Student: Let's start from the target, molybdopterin synthase catalytic subunit 1, and an 89-residue minibinder built against it.
Target sequence: MSRMAQTHEHPGEQPSPDPIRLLGIRDTPLSVDEVFAAVGDSAAGGTALFVGTVRDHDGGADVARLGYSSHPTAEAELRRVAEKVAADFPVRALAAVHRVGDLEIGDLAVVVAVSCPHRAEAFAASRRLIDDLKSEVPIWKHQTFHDGTQEWVGA
Starting binder sequence: MISDKEMKEDLKKSLIGKTIYAKYKGEIVKLKFDKKFVIEKIMFKKIGDKIVGFAKIKVYKEGDKTYYVNLHFLVENGEFKFEKAELKE

Structure prediction before any mutation:
């Protein structure tokens, strides 16, 4: 088995032919079940899942809604990030979806999952995926106040 | 490391005299930056050799009416590209 990159070519073990199973930037509610199902793989003994949700008020009582918008390059950058993770880790299957639009407290903002042969690699790959998503995929968070005005805050 | 102030100045210079297309209430309209405008917020990330950013721009129209432009931009090789814009009241 590969250390950081997928290594194939073992009798009785087939490489994952397309380890990136689901990527999306969506304006509809996300599904944890969908993402988890997408990374199902009979050769994976470990699956790590991360769910980011909208928290209650961080910026005061005047905030009516929280939301996300994406730069037009965001889908391409998400794919690039996912491809790098799949190359650097023994990924069997990988999925990542991010929500855009207006969200309510408790809504899912992001769901990622990675399945690998063993749990250690699954945790490491999923951590790298969410960290690189946050730093390298241009999705911007904004607050909508009760008077209808919007203020963009960091990613 | 470019600061927010420097990026605002550079973006403003690149917009002066430009016409861009913006979405307004589901339709595409032309916006020309030939009158007063103020970049109220800017956010950007360096991604490889590119800078990917967002700006909220206050623009003035006839009759003292104020609009906002939500502008997604890209900087590559020192050149601004305006990828997507939305006009709001």
């Amino acid at each position: 088995m590969s250390r950081m990159a997928q290594t194939h070519e073992h009798p009785g073990e087939q490489p994952s032919p397309d380890p990136i199973r689901l990527l999306g930037i969506r304006d509809t509610p996300l599904s944890v079940d969908e993402v988890f199902a997408a990374v199902g793989d009979s050769a994976a003994g470990g699956t790590a899942l991360f769910v980011g949700t909208v928290r209650d008020h961080d910026g005061g009582a005047d905030v009516a809604r929280l939301g996300y918008s994406s730069h037009p390059t965001a889908e391409a950058e998400l794919r690039r990030v996912a491809e790098k993770v799949a190359a650097d880790f023994p990924v069997r299957a990988l999925a990542a979806v991010h929500r855009v639009g207006d969200l309510e407290i408790g809504d899912l903002a992001v769901v990622v999952a990675v399945s690998c042969p063993h749990r250690a690699e699954a945790f490491a790959a999923s951590r790298r995926l969410i960290d690189d998503l946050k730093s390298e995929v241009p999705i911007w968070k904004h607050q909508t106040f009760h008077d209808g005005t919007q203020e963009w805050v960091g990613a | 490391m470019i600061s927010d102030k420097e990026m605002k100045e550079d973006l403003k210079k690149s917009l002066i005299g430009k016409t861009i297309y913006a979405k307004y209430k589901g339709e595409i309209v032309k916006l020309k930056f030939d009158k007063k405008f103020v970049i109220e917020k800017i956010m950007f990330k360096k991604i490889g050799d590119k800078i990917v950013g967002f700006a909220k721009i206050k623009v003035y129209k006839e009759g003292d009416k104020t609009y906002y432009v939500n502008l997604h931009f890209l900087v590559e090789n020192g050149e601004f590209k305006f990828e997507k814009a939305e006009l709001k009241e």
How does the starting design sit?

Tutor: It lays a sheet of strands against the target. In the predicted complex, the binder's Met43 and Phe54 rest on the target's Trp140 and Trp152, an aromatic patch. Beside them, the binder's Ile47 and Val52 meet the target's Pro138, while His72 covers the target's His71, Pro72 and Trp140. Two lysine side chains add hydrogen bonds to the target's backbone: Lys45 to Lys134 and Val137, and Lys56 to Gln150. The binder's Phe73 also bonds to the target's His71, but through its own backbone. All of this is computed, not measured: both the structures and the verdicts on binding come from modelling.

Student: Each candidate is compared with the incumbent, then, and replaces it only if it ranks better. Take glutamate in place of Phe73, in strand 5. What would you expect it to do to the strength of binding, if anything?

Tutor: Probably weaken it, according to the prediction, so the starting design remains the incumbent. Phe73's listed contact is a backbone hydrogen bond to the target's His71, which a new side chain need not remove. With Glu73 the model settles on no reliable placement. The contacts don't explain why, though trading a large oily side chain for a charged one is a drastic change.

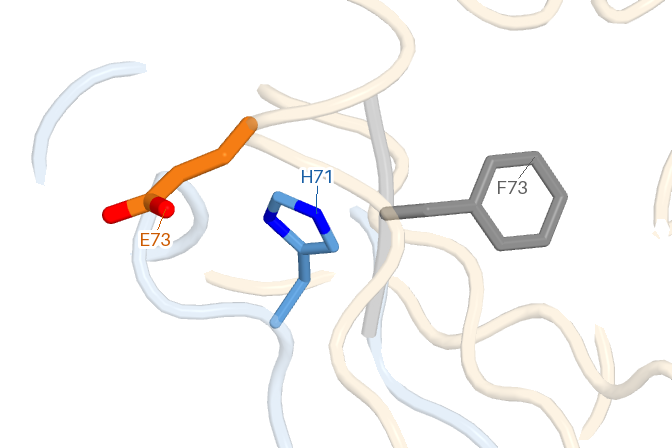
Glutamate in place of the binder's Phe73, laid onto the earlier design's pose near the target's His71, with the old side chain gray, the new one orange and the target blue. These views use one predicted model apiece and draw its polar contacts as dashes; the text counts only contacts that most of the models share.

Student: Next, a triple candidate: arginine in place of Ile47, isoleucine in place of Phe54 and asparagine in place of His72. Does it reduce the binder's predicted affinity for the target?

Tutor: Yes, the modelling says it reduces it, and the incumbent stays. Ile47 touched the target's Glu77 and Pro138, Phe54 its two tryptophans, and His72 its His71, Pro72 and Trp140. None of the three replacements can be placed with confidence. Two aromatic side chains disappear at once, which may matter beside tryptophans, but the trial cannot say which substitution does the harm.

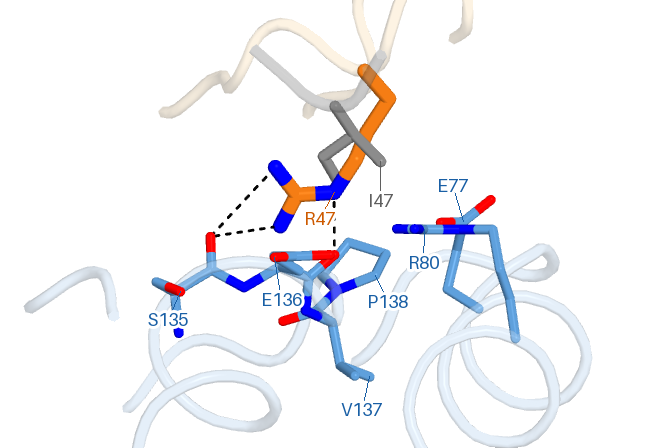
Arginine in place of the binder's Ile47, near the target's Glu77, Arg80, Ser135, Glu136, Val137 and Pro138.

Student: Say we engineered only glutamine in place of Phe54, in strand 4. Gain, loss, or no real change in predicted binding?

Tutor: Loss, by prediction, and the incumbent is unchanged. Phe54 lies against the target's Trp140 and Trp152; Gln54 gets no dependable position there. This time a single substitution is responsible. A likely reason is that a polar amide suits two tryptophan faces less well than an aromatic ring does.

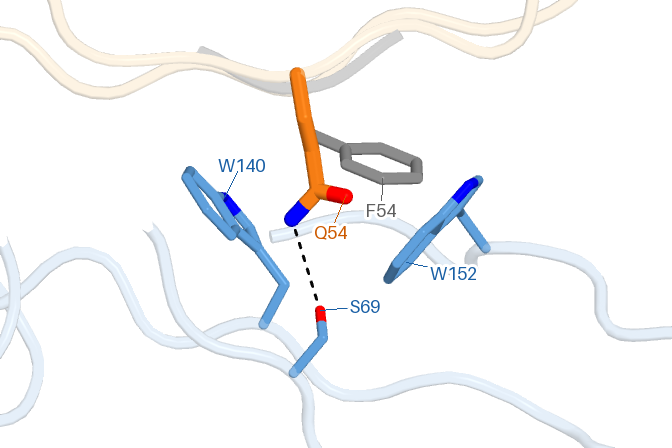
Glutamine in place of the binder's Phe54, near the target's Ser69, Trp140 and Trp152.

Student: What would you expect serine in place of His72, in strand 5, to do to the strength of binding?

Tutor: Probably weaken it, in the model's view, so the incumbent holds. His72 spans the target's His71, Pro72 and Trp140, whereas the contacts of Ser72 cannot be read reliably. Serine is probably just too small to cover that surface.

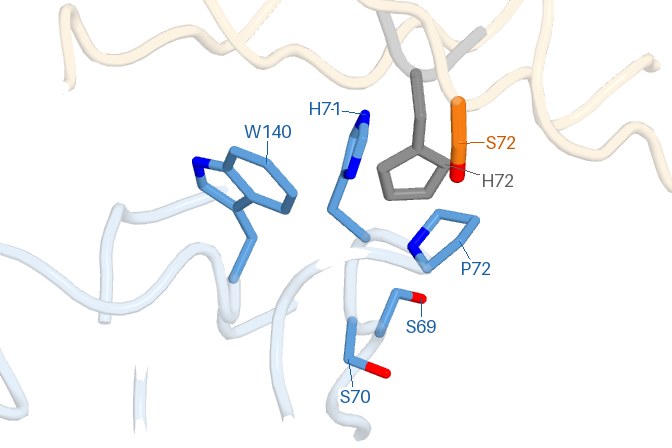
Serine in place of the binder's His72, near the target's Ser69, Ser70, His71, Pro72 and Trp140.

Student: Does a candidate with tyrosine in place of Lys45, tyrosine in place of Phe54 and glutamate in place of Lys84 reduce the predicted affinity?

Tutor: Yes, it is predicted to reduce it, and the incumbent remains. Lys45 gave side-chain hydrogen bonds to the backbone of the target's Lys134 and Val137, Phe54 covered the two tryptophans, and Lys84 leaned on the target's Pro72. The new side chains have no trustworthy placement. Losing the lysine's polar anchor could contribute, but the three changes can't be separated.

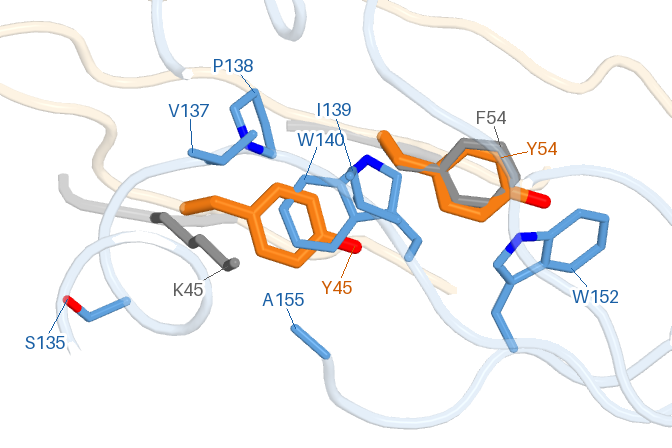
Tyrosines in place of the binder's Lys45 and Phe54, laid onto the earlier design's pose near the target's Ser135, Val137, Pro138, Ile139, Trp140, Trp152 and Ala155.

Student: Say we engineered tyrosine in place of His72. Gain, loss, or no real change?

Tutor: Gain, by prediction, and this candidate becomes the incumbent. Tyr72 still covers the target's His71 and Pro72, though it gives up His72's contact with Trp140, and the binder's Lys56 no longer touches Trp152. A count of contacts would not have foretold this. The larger aromatic ring may simply suit the histidine and proline better.

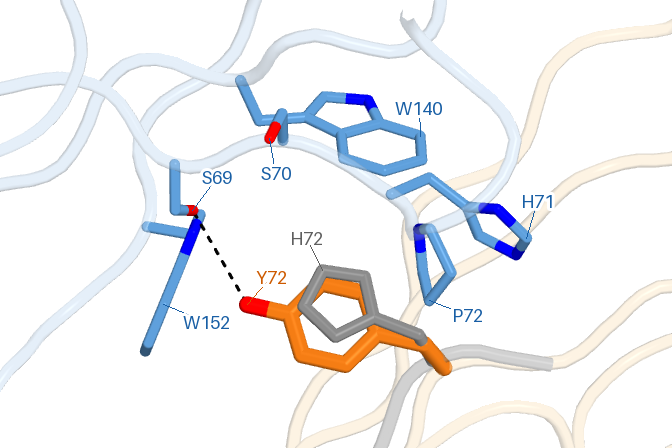
Tyrosine in place of the binder's His72, near the target's Ser69, Ser70, His71, Pro72, Trp140 and Trp152.

Student: On top of Tyr72, what would tyrosine in place of Phe54, glutamine in place of Asn70 and aspartate in place of Glu83 do to the strength of binding?

Tutor: Probably weaken it, on the computed ranking, so the Tyr72 design stays. Here the pose is readable. Tyr54 keeps both tryptophan contacts, and Asp83 keeps Glu83's contact with the target's His71 and adds a hydrogen bond. Gln70, however, loses even the slight touch Asn70 had on Trp152. That loss may count, but the contacts don't settle the matter.

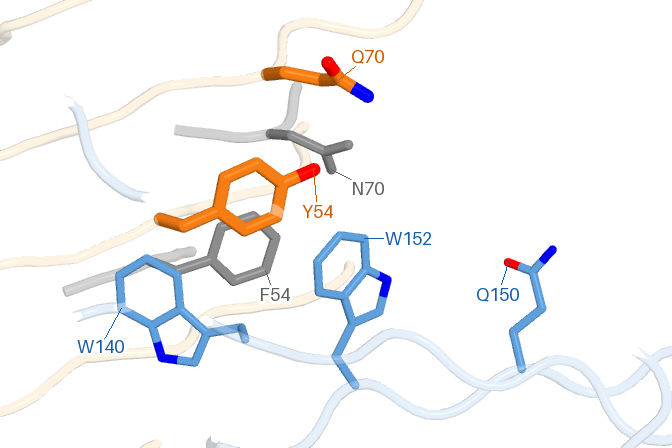
Tyrosine in place of the binder's Phe54 and glutamine in place of Asn70, near the target's Trp140, Gln150 and Trp152.

Student: Does combining methionine in place of Ile47, isoleucine in place of Val52 and glutamate in place of Leu74 reduce the predicted affinity?

Tutor: Yes, and by a large margin in the predictions; the incumbent is kept. Ile47 met the target's Glu136 and Pro138, Val52 its His71 and Pro138, and Leu74 only grazed His71. No replacement has a reliable pose. Two of the changes swap one oily side chain for another, so the charge at Glu74 is a natural suspect, but nothing here isolates it.

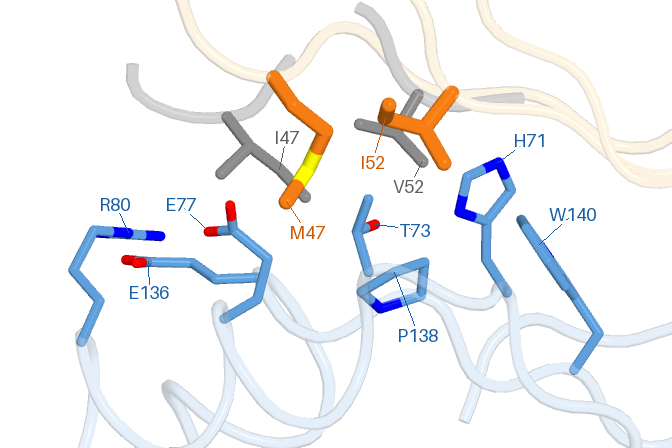
Isoleucine in place of the binder's Val52 and methionine in place of Ile47, near the target's His71, Thr73, Glu77, Arg80, Glu136, Pro138 and Trp140.

Student: Say we engineered glutamate alone in place of Lys45, in strand 3. Gain, loss, or no real change?

Tutor: Loss, and a large one by prediction, so the incumbent stands. Lys45's side chain hydrogen-bonds to the backbone of the target's Lys134 and Val137; for Glu45 the model offers no firm placement. Reversing the charge probably costs the binder that anchor.

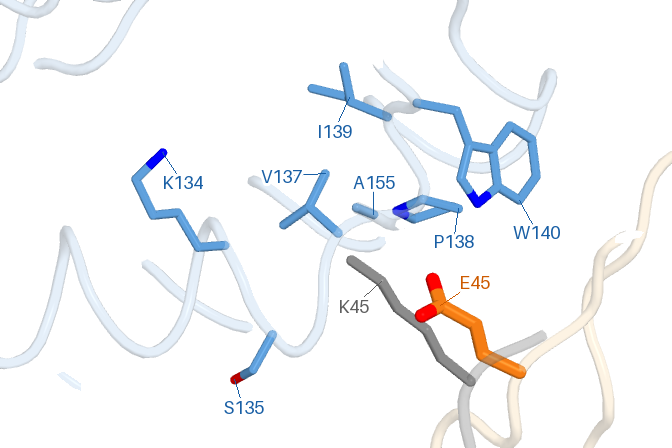
Glutamate in place of the binder's Lys45, near the target's Lys134, Ser135, Val137, Pro138, Ile139, Trp140 and Ala155.

Student: What would you expect leucine in place of Asn70, in strand 5, to do to the strength of binding?

Tutor: Probably strengthen it, the modelling suggests, and the candidate is the new incumbent. Asn70 hardly met the target's Trp152, while Leu70 rests firmly against it. The binder's Leu74 also gains a contact with the target's His71. An oily side chain plausibly suits a tryptophan better than a polar amide.

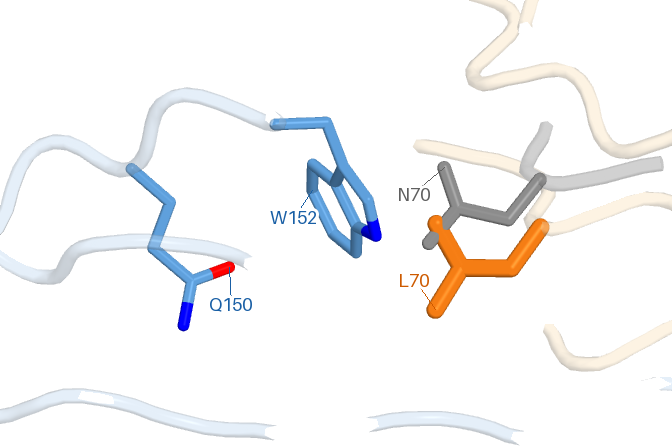
Leucine in place of the binder's Asn70, near the target's Gln150 and Trp152.

Student: Does serine in place of that Leu70 reduce the predicted affinity?

Tutor: Yes, it is predicted to reduce it, and Leu70 stays. Ser70 keeps no lasting contact with the target, so Trp152 loses its neighbour. A small polar side chain likely offers too little oily surface here.

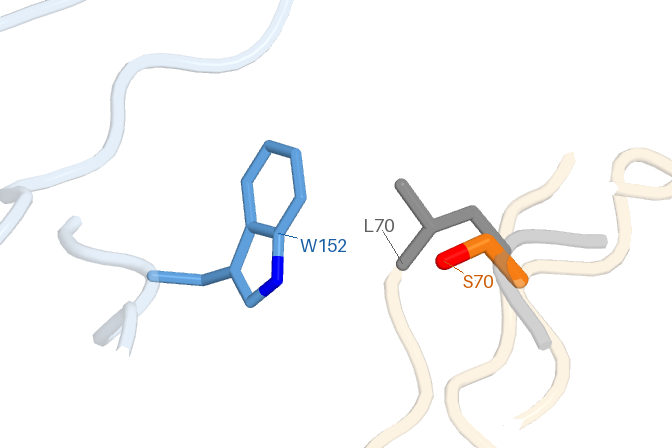
Serine in place of the binder's Leu70, near the target's Trp152.

Student: Say we engineered lysine in place of Tyr72. Gain, loss, or no real change?

Tutor: Loss, and a large one in the predictions; the incumbent keeps Tyr72. The tyrosine covers the target's His71 and Pro72, but Lys72 has no position the model trusts. A flexible charged chain is probably a poor stand-in for an aromatic ring against those two residues.

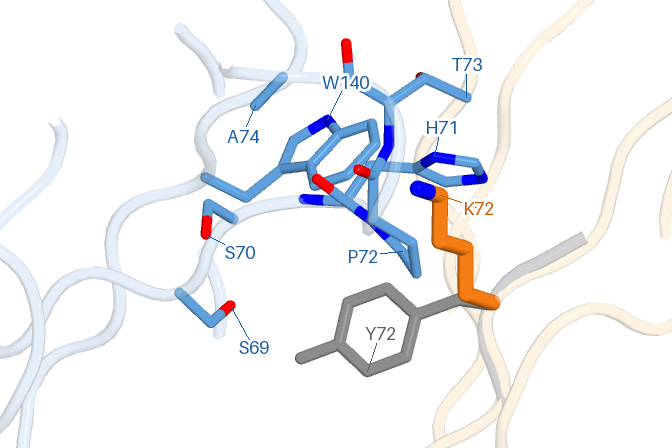
Lysine in place of the binder's Tyr72, laid onto the earlier design's pose near the target's Ser69, Ser70, His71, Pro72, Thr73, Ala74 and Trp140.

Student: What would phenylalanine in place of Lys45, glutamine in place of Ile47 and alanine in place of Val52 do together?

Tutor: Probably weaken binding greatly, by the model's ranking, so the incumbent is unchanged. Lys45 holds its two backbone hydrogen bonds and touches the target's Pro138, which Ile47 and Val52 also meet. None of the new side chains is placed reliably. The set removes a polar anchor and trims oily surface around that proline, either of which might hurt.

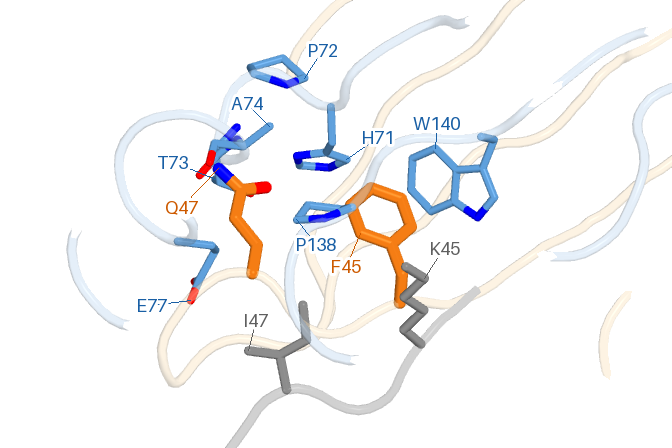
Phenylalanine in place of the binder's Lys45 and glutamine in place of Ile47, laid onto the earlier design's pose near the target's His71, Pro72, Thr73, Ala74, Glu77, Pro138 and Trp140.

Student: Does arginine in place of Lys41, arginine in place of Tyr72 and valine in place of Leu74 reduce the predicted affinity?

Tutor: Yes, heavily, according to the predictions, and the incumbent remains. Lys41's side chain bonds to the backbone of the target's Trp152, Tyr72 covers His71 and Pro72, and Leu74 touches His71 and Thr73. The replacements can't be placed with confidence. Losing the aromatic ring at 72 may well contribute, but the blame is shared.

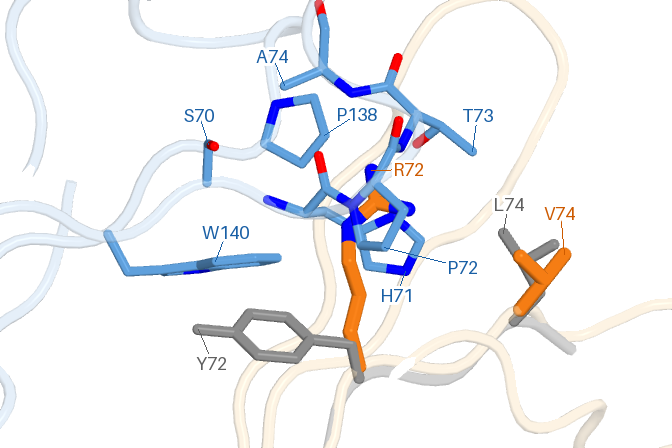
Arginine in place of the binder's Tyr72 and valine in place of Leu74, laid onto the earlier design's pose near the target's Ser70, His71, Pro72, Thr73, Ala74, Pro138 and Trp140.

Student: Say we engineered valine in place of Lys45, leucine in place of Val52 and valine in place of Tyr72. Gain, loss, or no real change?

Tutor: Loss, again large by prediction, with the incumbent kept. Lys45's hydrogen bonds, Val52's contacts with the target's His71 and Pro138, and Tyr72's cover over His71 and Pro72 are all put at risk, and no new pose is dependable. Valine cannot make a side-chain hydrogen bond, a plausible part of the cost at 45.

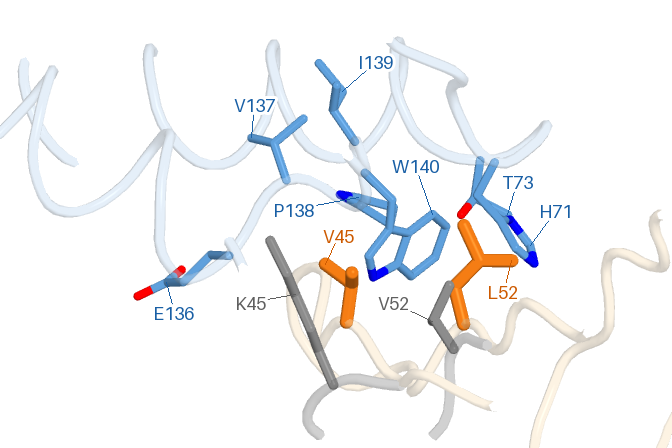
Valine in place of the binder's Lys45 and leucine in place of Val52, laid onto the earlier design's pose near the target's His71, Thr73, Glu136, Val137, Pro138, Ile139 and Trp140.

Student: What would you expect aspartate in place of Gly26, glutamate in place of Gly48 and arginine in place of Lys50 to do to the strength of binding?

Tutor: Probably strengthen it, by prediction, and this candidate becomes the incumbent. Gly48 touched nothing; Glu48 forms a salt bridge with the target's Arg80, although it also sits near the like-charged Glu136. Arg50 keeps the salt bridge Lys50 had with the target's Glu77, and residue 26 has no steady contact before or after. The new charge pairing is a reasonable explanation, but the three arrived together.

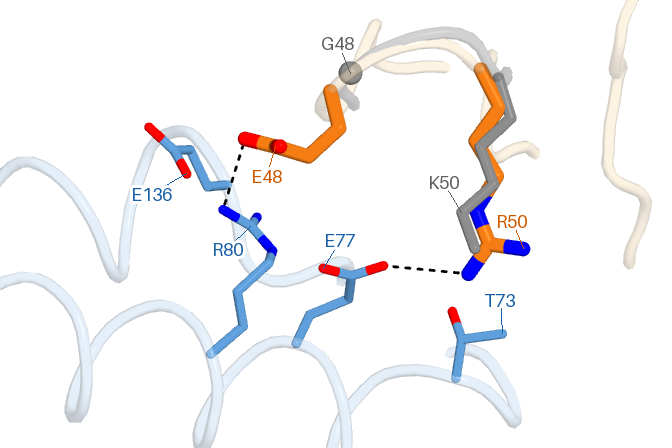
Glutamate in place of the binder's Gly48 and arginine in place of Lys50, near the target's Thr73, Glu77, Arg80 and Glu136.

Student: So where does the design end up?

Tutor: That incumbent is the overall best, predicted to bind far better than the start. It carries Asp26, Glu48, Arg50, Leu70 and Tyr72.
Final binder sequence: MISDKEMKEDLKKSLIGKTIYAKYKDEIVKLKFDKKFVIEKIMFKKIEDRIVGFAKIKVYKEGDKTYYVLLYFLVENGEFKFEKAELKE

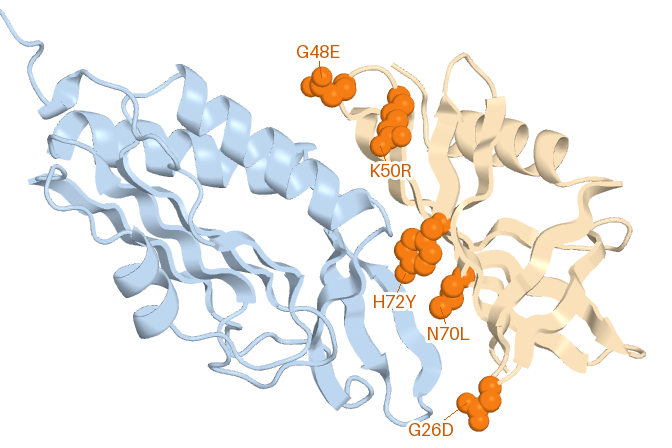
The whole final complex, with the target pale blue, the binder pale orange and the side chains that differ from the start shown as orange spheres.

Student: What does this target want from a binder?

Tutor: The predictions favor oily and aromatic side chains over the target's tryptophans. Phenylalanine at 54 outranks glutamine; isoleucine and tyrosine there were tried only within losing groups. Leucine at 70 outranks asparagine and serine. Met43 shares this patch but was never varied. Over the target's His71 and Pro72, position 72 favors tyrosine, ahead of histidine, with serine and lysine worse than the aromatic residue each replaced.

Position 45 favors lysine, whose side chain reaches the target's backbone; glutamate there is costly, and the tyrosine, phenylalanine and valine groups all lost. Ile47 and Val52 serve well beside Pro138, but their replacements were never tested alone. Near the target's Arg80 and Glu77, an acid at 48 and a base at 50 look favorable, with the credit unresolved. What the predictions advise against is a small or polar side chain facing the tryptophans, a charge at 72 or 73, and a reversed charge at 45.